# Fitting a nanobody to uracil phosphoribosyltransferase

This site on uracil phosphoribosyltransferase poses a problem of mixed chemistry. Greasy side chains, which favor burial, lie among arginines and aspartates, which are costly to bury without a partner. A binder has to cover the first kind while accommodating the second.

Target sequence: MELHVLNHPLVEHKLTVLRDKNTPSSIFRELVSELVMLEAYEATRNLSVVAAPIETPVAPMTGKKLAEPRPIIVPVLRAGLGMLDGMTRLMPTAEVGFLGMKRDEEHPTQQVTYANRLPEDLSGRQCFLIDPMLATGGTLVAATHYLAERGAKDVTAINIIAAPEGIKYVEEHIDPSIEFKVVVCAVDEKLNDKCYIVPGLGDAGDRLYGVID

Starting nanobody: QVQLQESGGGLVQAGGSLRLSCAASEHNVVLLIAGWFRQAPGKEREFVAAIDLVEEEKYYADSVKGRFTISRDNAKRTQYLQMSSLKPEDTAVYYCAASKYYFKNWRPDDYQYWGQGTQVTVSS

Computed backbone of the complex, before any changes:
Amino acid sequence: MELHVLNHPLVEHKLTVLRDKNTPSSIFRELVSELVMLEAYEATRNLSVVAAPIETPVAPMTGKKLAEPRPIIVPVLRAGLGMLDGMTRLMPTAEVGFLGMKRDEEHPTQQVTYANRLPEDLSGRQCFLIDPMLATGGTLVAATHYLAERGAKDVTAINIIAAPEGIKYVEEHIDPSIEFKVVVCAVDEKLNDKCYIVPGLGDAGDRLYGVID
Amino acid sequence: QVQLQESGGGLVQAGGSLRLSCAASEHNVVLLIAGWFRQAPGKEREFVAAIDLVEEEKYYADSVKGRFTISRDNAKRTQYLQMSSLKPEDTAVYYCAASKYYFKNWRPDDYQYWGQGTQVTVSS
Repeated sequence: MELHVLNHPLVEHKLTVLRDKNTPSSIFRELVSELVMLEAYEATRNLSVVAAPIETPVAPMTGKKLAEPRPIIVPVLRAGLGMLDGMTRLMPTAEVGFLGMKRDEEHPTQQVTYANRLPEDLSGRQCFLIDPMLATGGTLVAATHYLAERGAKDVTAINIIAAPEGIKYVEEHIDPSIEFKVVVCAVDEKLNDKCYIVPGLGDAGDRLYGVID
Repeated sequence: QVQLQESGGGLVQAGGSLRLSCAASEHNVVLLIAGWFRQAPGKEREFVAAIDLVEEEKYYADSVKGRFTISRDNAKRTQYLQMSSLKPEDTAVYYCAASKYYFKNWRPDDYQYWGQGTQVTVSS
């Protein structure tokens, strides 16, 4: 497993504003998009390209475009949806498929992973799992293995903030046959007794959308 | 970038039916919520219906529940509002709307993309 922690003054500044309890949700949403774009830039260094002949207003040239098959962006519902704007602004041609987690009604301590508009065959695809928080790591392991069951072998998780406990859990439980990377803006001190990241930024859903009925 | 265009408005008798359409231009934005709002003269824009484009759940204002149906054709990037049992108080300019954020509080301020509106007039 590779772990990439962004180390840049602009990331540190934007993250500080994001964490501030007084930052309104509209600014929070824009900062999430900006931070996600910076993370995606780091996460996409290995994307494949092919030659693309073009003409500039001055001359013909051979440029580059992303190779097929397109990368796929996979938000983990529902908090990961807040990161989708930043990803698609950077990779507008990427495909999008969704993963969700719900309680098993027959076994309430268990979760069931479900997919929506996710291709059945992910072999040869570069997959980008997006979720704002890497807390316990359980969701990220389940989501990654779900993609692997559909043939994915190249999975990059993009989170804003991670706890050390979650990073360790993911490192220990992700199938080693998967090429797995994690990109985050920060690794925080710990999880608290309620499994919230400390110092964290609060509940990402509440911060993204404000008070919701 | 994202451009929404309503069609299907017009004059209809009370008790009648009308189907509104709203087509979105080709765009690179992933839309998560689609909705319909309406505005009668001298009133504020009010929520009519919404559909969650991720889970396909449908939501309605109490005043139209059971009479109106929202739907979406993702391949055509088109949302529809089927209106039945129309009343004179349904007379308004109807606006389609869409959001790139997953808001479920149905406020006009939560939508980033709007059509120009289509007039629906229900005669008694």

Residues are numbered sequentially along each chain, not by an antibody scheme. All structures and binding outcomes here are computed, not measured.

In the starting model, the binder's CDR1 loop lays Asn28, Val30 and Leu32 against the target's Pro92, Leu84 and Leu81, respectively. In CDR2, Val54 packs against the target's Leu77, Leu81 and Phe98, and Glu55 hydrogen-bonds to its Tyr114. CDR3 meets the target's Arg29, Arg78, Leu81, Asp85 and Tyr209.

Every mutation is in the binder, and each variant is made from, and compared with, the best design so far.

## CDR3 and CDR1 against the target's helices

Does Y102R raise predicted binding?

Result: It doesn't; it lowers it sharply. The binder's Tyr102 packs against the target's Arg78, Leu81 and Tyr209, whereas the arginine variant cannot be placed reliably. Losing the ring and bringing a positive charge toward Arg78 are both likely costs.

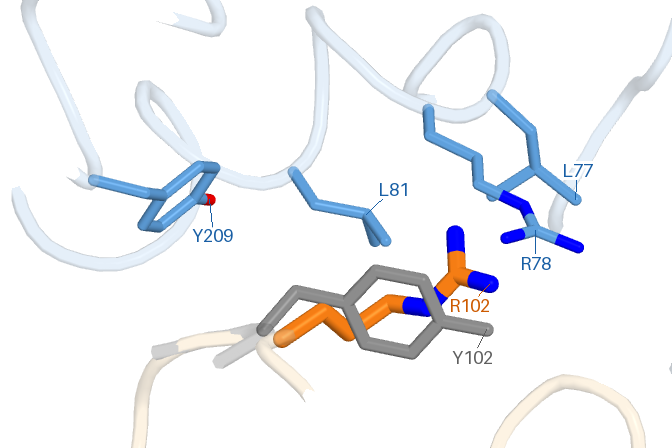
Y102R overlaid on the earlier design's pose, with the old side chain gray, the new one orange, and target residues Leu77, Arg78, Leu81 and Tyr209 blue. Only one of the repeated predictions is pictured each time, with dashes for its possible hydrogen bonds; the text follows the consensus of the predictions, so the two can differ.

Should I prioritize K100R when choosing which binders to make?

Result: No; predicted binding falls. The binder's Lys100 packs against the target's Asp85 and forms a salt bridge with it. Arginine keeps the bridge but loses the packing and sits near the target's like-charged Arg89. The binder's Phe103 also leaves the target's Arg29 and Tyr209. These losses apparently outweigh new contacts with the target's Arg78 and Asp85.

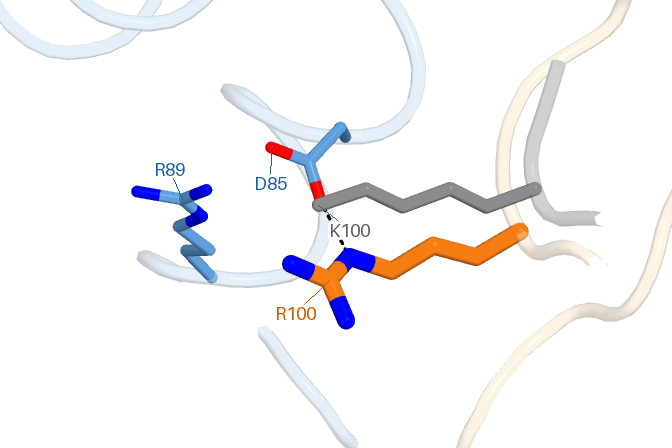
K100R beside the target's Asp85 and Arg89.

Which direction does predicted binding move with L32Y?

Result: Steeply downward. The binder's Leu32 rests on the target's Leu81, and with tyrosine there the model finds no convincing complex. A long, rigid ring may be too bulky for this hydrophobic contact.

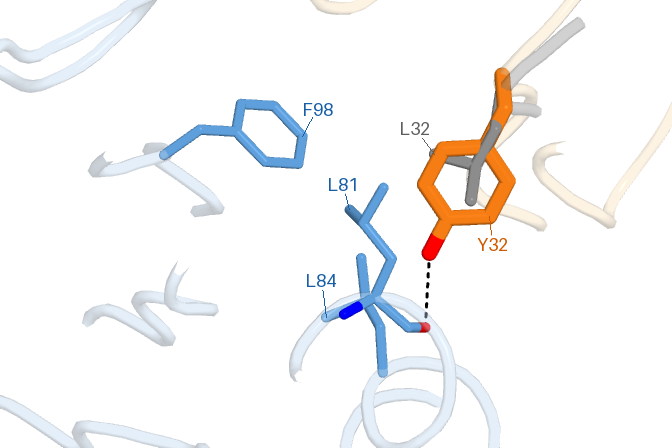
L32Y with the target's Leu81, Leu84 and Phe98.

Assume L32I, Y101F and F103N are introduced together. Is binding predicted to drop?

Result: No, it is predicted to rise, and this variant becomes the best design so far. Ile32 keeps leucine's contact with the target's Leu81. Phe101, lacking tyrosine's hydroxyl, still packs against the target's Arg29 and now also against Asp85. Asn103 gives up phenylalanine's packing on Arg29 and only grazes the target's Tyr209.

Elsewhere, the binder's Tyr102 gains a hydrogen bond to Arg78, its Asn105 one to the Tyr209 backbone, and its Asp110 a salt bridge to Arg29, while its Val54 leaves Leu81. No single mutation can be credited, and all three are carried forward.

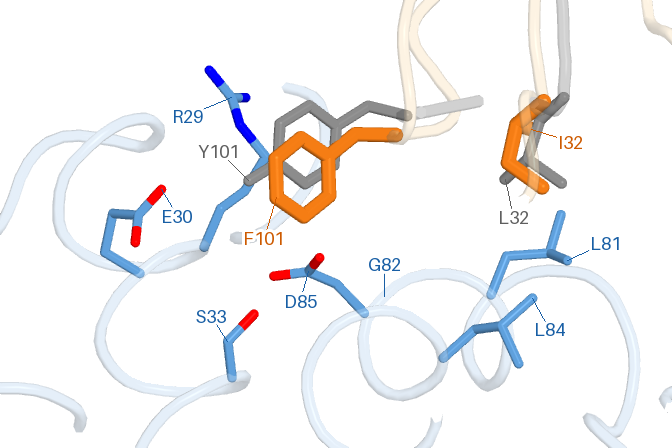
Y101F and L32I among the target's Arg29, Leu81, Leu84 and Asp85.

What is the verdict on N103Y?

Result: It is predicted to be strongly detrimental. Where asparagine only brushes the target's Tyr209, tyrosine packs against the target's Arg29 and hydrogen-bonds to it. However, the binder's Asp110 loses its salt bridge to that arginine, and its Asn105 loses the bond to Tyr209. The ring seems to win its own contacts at the expense of the rest of the loop.

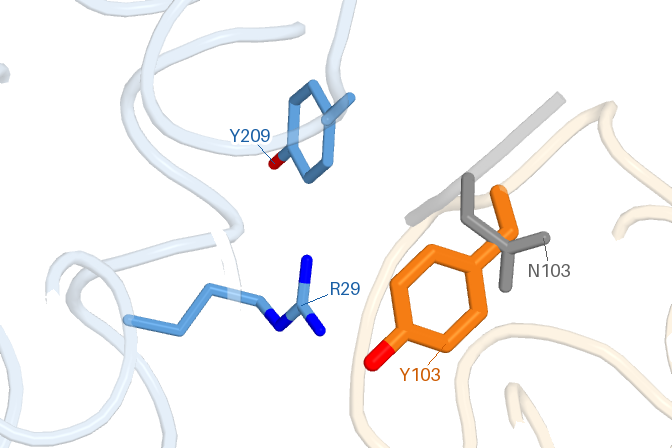
N103Y with the target's Arg29 and Tyr209.

Do I32S, E56D and F101H together raise predicted binding?

Result: They don't; they lower it greatly, leaving no dependable model of the complex. Beforehand, Ile32 packs against the target's Leu81, Phe101 against its Arg29 and Asp85, and Glu56 scarcely reaches its Arg117. Serine and histidine make two packing positions more polar, a plausible cost, but the three effects cannot be separated.

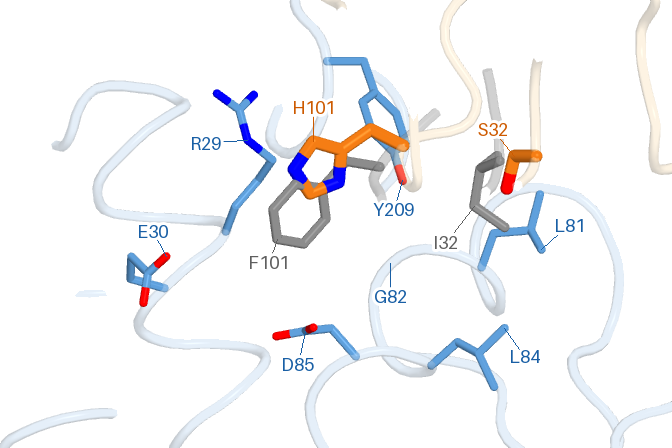
F101H and I32S near the target's Arg29, Leu81, Leu84 and Asp85.

## CDR2 and CDR3 around the target's arginines

Should I prioritize a variant combining L53V, F101Y and D110G?

Result: No; predicted binding falls steeply, and the variant's position on the target is uncertain. Glycine cannot replace Asp110's salt bridge to the target's Arg29. Valine adds a branch beside the backbone that bonds to the target's Arg117, and tyrosine restores a hydroxyl near Arg29 and Asp85. The starting design docks with Tyr101, so that residue alone seems an unlikely explanation.

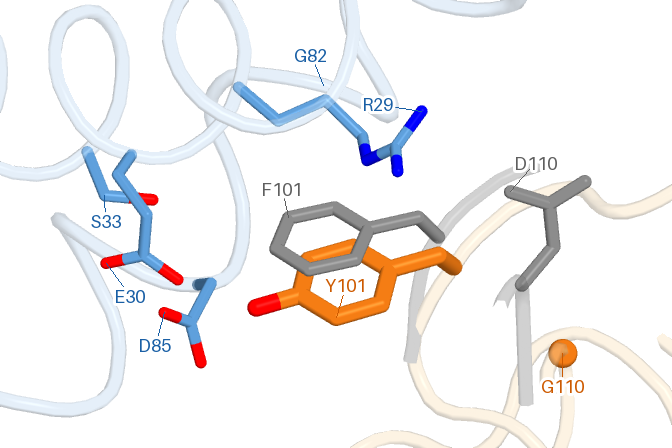
F101Y and D110G with the target's Arg29, Glu30, Ser33 and Asp85.

Which way does predicted binding move with L53F, V54I and Y102H?

Result: Far downward, with no trustworthy arrangement of the pair. Before mutation, Leu53 and Val54 make backbone hydrogen bonds to the target's Arg117 and Asn116, respectively, and Val54 packs against its Leu77 and Phe98. Larger side chains could crowd that segment, while histidine may be too small to span the target's Arg78, Leu81 and Tyr209 as Tyr102 does. Either could be responsible.

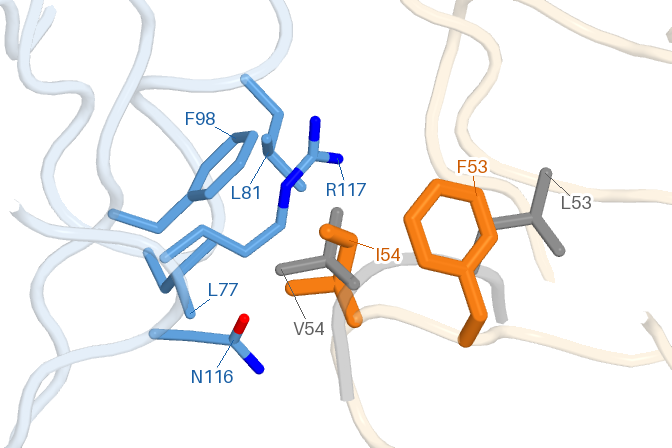
V54I and L53F beside the target's Leu77, Phe98, Asn116 and Arg117.

Suppose E55Y is introduced. Is binding predicted to drop?

Result: Yes, by a large margin. The binder's Glu55 packs against the target's Leu77, pairs with its Arg78 and hydrogen-bonds to its Tyr114. The tyrosine variant does not dock convincingly, probably because it both removes the complementary charge and adds bulk.

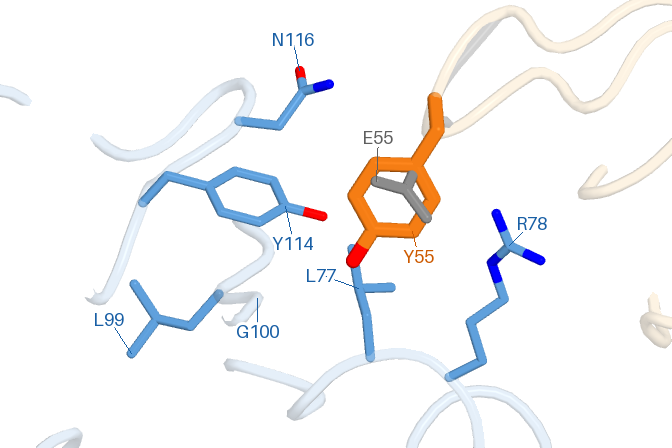
E55Y overlaid on the earlier design's pose, near the target's Leu77, Arg78, Tyr114 and Asn116.

What is the verdict on L53E?

Result: Detrimental, by prediction. Both leucine and glutamate bond to the target's Arg117 through the backbone, and the new acid gains no salt bridge. Over in CDR3, the binder's Asn105 loses its bond to the target's Tyr209. The local contacts do not explain the decline.

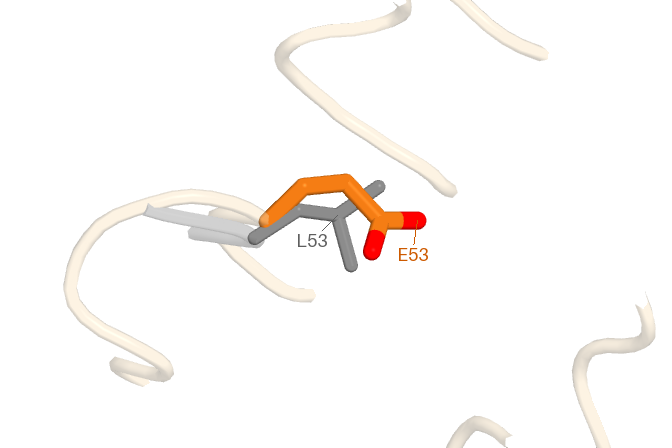
L53E, with no target residue close enough to be drawn.

Does F101I raise predicted binding?

Result: It doesn't; it lowers it substantially. Phenylalanine packs against the target's Arg29 and Asp85, but isoleucine hardly reaches Arg29. The binder's Asp110 also loses its salt bridge to Arg29, and its Asn105 the bond to the target's Tyr209. Hydrophobicity alone appears insufficient here; a ring's reach and flat face probably matter.

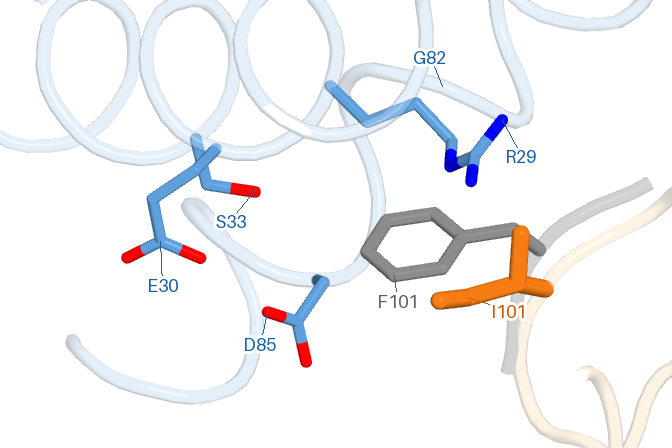
F101I with the target's Arg29, Ser33, Gly82 and Asp85.

Should I prioritize Y102R now that the neighboring residues differ from the start?

Result: No; predicted binding falls sharply, again without a credible complex. Tyr102 now hydrogen-bonds to the target's Arg78 as well as packing against Arg78, Leu81 and Tyr209. The same outcome in two backgrounds suggests that this spot suits a neutral aromatic far better than a cation.

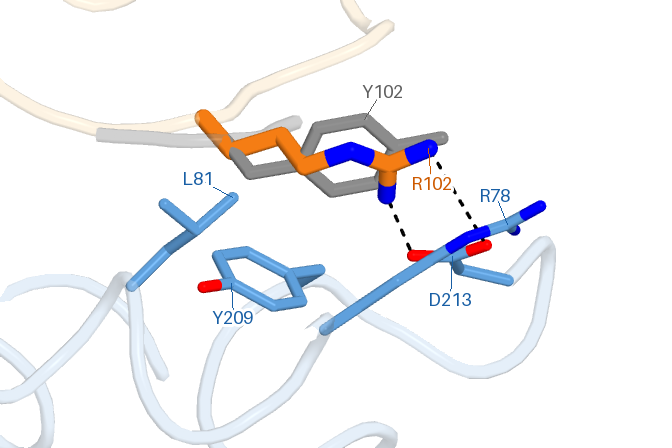
Y102R with the target's Arg78, Leu81, Tyr209 and Asp213.

Which direction does predicted binding move with E55I?

Result: Downward. Isoleucine packs against the target's Tyr114, and the binder's Val54 gains a backbone hydrogen bond to that residue. Gone are glutamate's salt bridge to Arg78, its hydrogen bond to Tyr114 and its packing on Leu77. Both uncharged replacements fare worse than glutamate, suggesting that the charge matters, although isoleucine costs less than tyrosine.

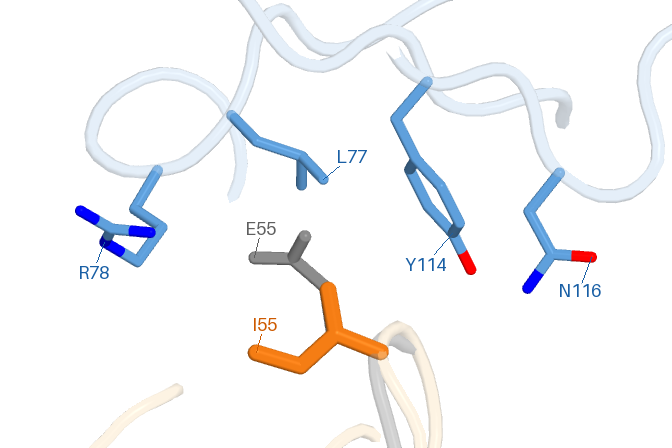
E55I beside the target's Leu77, Arg78, Tyr114 and Asn116.

## CDR3 along Arg29 and the target's C-terminal segment

Assume N103V is introduced. Is binding predicted to drop?

Result: No, it is predicted to rise greatly, making this the best design so far. Asparagine grazes the target's Tyr209, and valine only grazes Tyr209 and Arg29. The larger change is next door: the binder's Lys104 now packs against the target's Tyr209 and Val211 and forms a backbone-to-backbone hydrogen bond with Tyr209, while Asn105 loses its own bond there.

Valine favors an extended backbone and may shape the loop for this pairing, without competing for Arg29 as the rings at this position appear to. Val103 is carried forward.

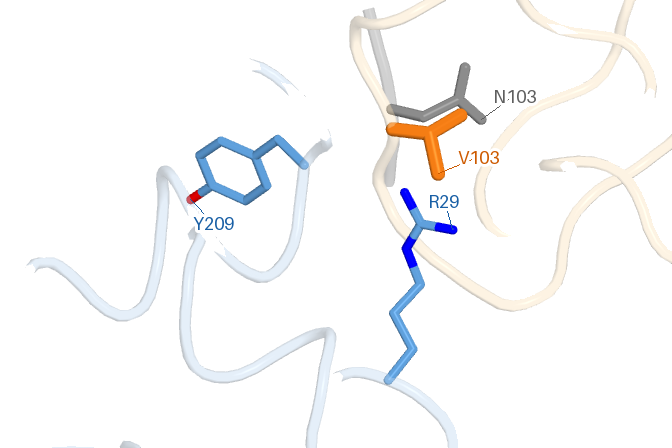
N103V with the target's Arg29 and Tyr209.

What is the verdict on F101I with Val103 in place?

Result: It is predicted to be highly detrimental. The ring's packing on the target's Arg29 and Asp85 again shrinks to a slight touch on Arg29. The binder's Lys104 loses its backbone bond to Tyr209 and sits near the like-charged Arg78. Binder packing also weakens at Lys100 and Glu55, though Val30 gains a contact with the target's Val96. The ring seems to help hold CDR3 in position.

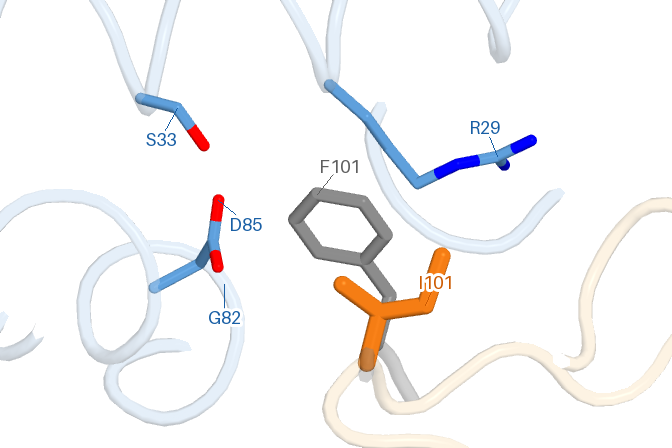
F101I with the target's Arg29, Ser33, Gly82 and Asp85.

Do L53F, Y59L and F101S together raise predicted binding?

Result: They don't; it drops steeply, and the binder cannot be positioned with confidence. Leu53 contacts the target's Arg117 through its backbone, and Tyr59 only skims the target's Arg78. Serine removes the ring that lies against Arg29 and Asp85. That could suffice, given the F101I results, but the other mutations may contribute.

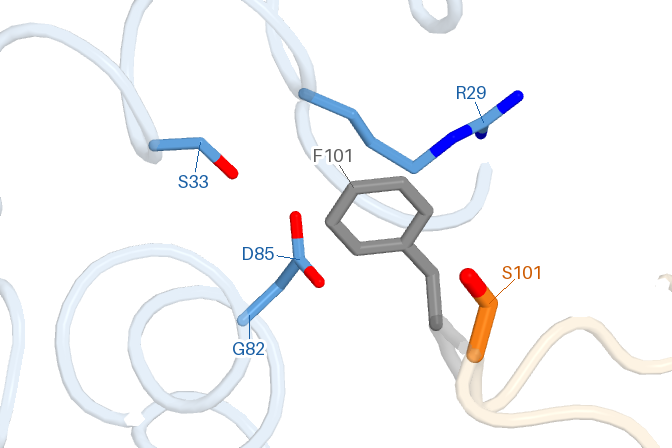
F101S near the target's Arg29, Ser33, Gly82 and Asp85.

Should I prioritize D110E?

Result: No; predicted binding falls. Glutamate keeps aspartate's salt bridge to the target's Arg29. Yet the binder's Lys104 loses its backbone bond to Tyr209 and its packing on Val211, and its Glu55 stops packing against Tyr114. The extra methylene may preserve the charge pair only by shifting the loop.

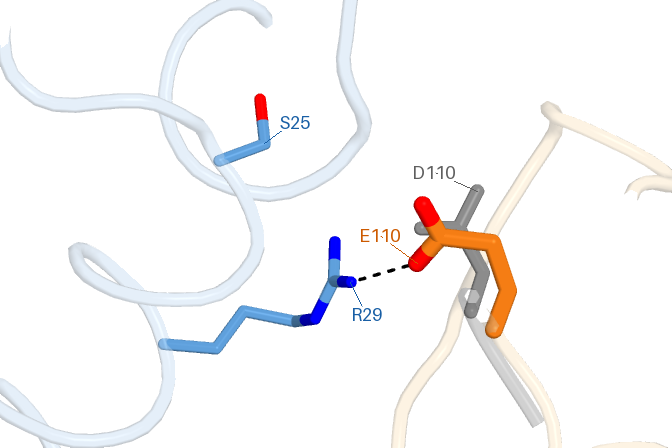
D110E with the target's Ser25 and Arg29.

## The whole interface

The best design overall is the N103V variant, which differs from the start by L32I, Y101F and F103V. Its predicted binding is much better than the start's, and its interface is modelled with confidence.

Final sequence: QVQLQESGGGLVQAGGSLRLSCAASEHNVVLIIAGWFRQAPGKEREFVAAIDLVEEEKYYADSVKGRFTISRDNAKRTQYLQMSSLKPEDTAVYYCAASKFYVKNWRPDDYQYWGQGTQVTVSS

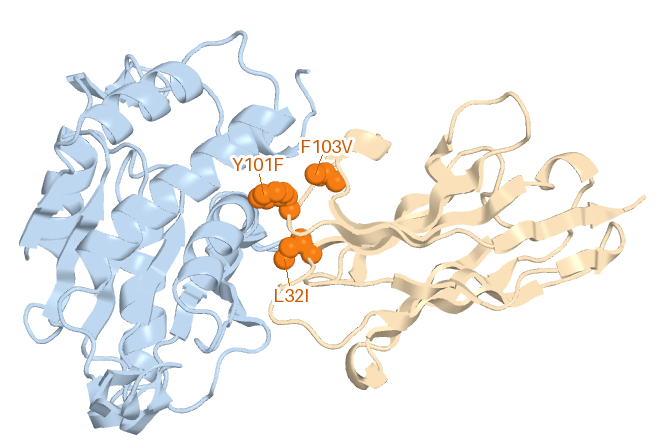
The final complex, with the target pale blue, the binder pale orange, and side chains that differ from the start as orange spheres.

The predictions favor a binder with two adjacent rings in CDR3: phenylalanine at 101 against the target's Arg29 and Asp85, and tyrosine at 102 across its Arg78, Leu81 and Tyr209. They favor compact valine at 103, which seems to let the binder's Lys104 pair with the Tyr209 backbone. Aliphatic side chains at 32 and 54 cover the target's Leu81, Leu77 and Phe98.

The favored charges complement the target's, and their length counts: lysine at 100 for Asp85, aspartate at 110 for Arg29, and glutamate at 55 for Arg78. In the final model, the binder's Asp52 and Glu57 also pair with Arg78, and its Arg107 with Asp213, though no variant tests those positions.

The predictions argue against tyrosine at 32, 55 or 103, arginine at 102, isoleucine at 55 or 101, and glutamate at 53. They also discourage lengthening the charged side chains at 100 and 110, where the salt bridge survives but contacts elsewhere in CDR3 are lost.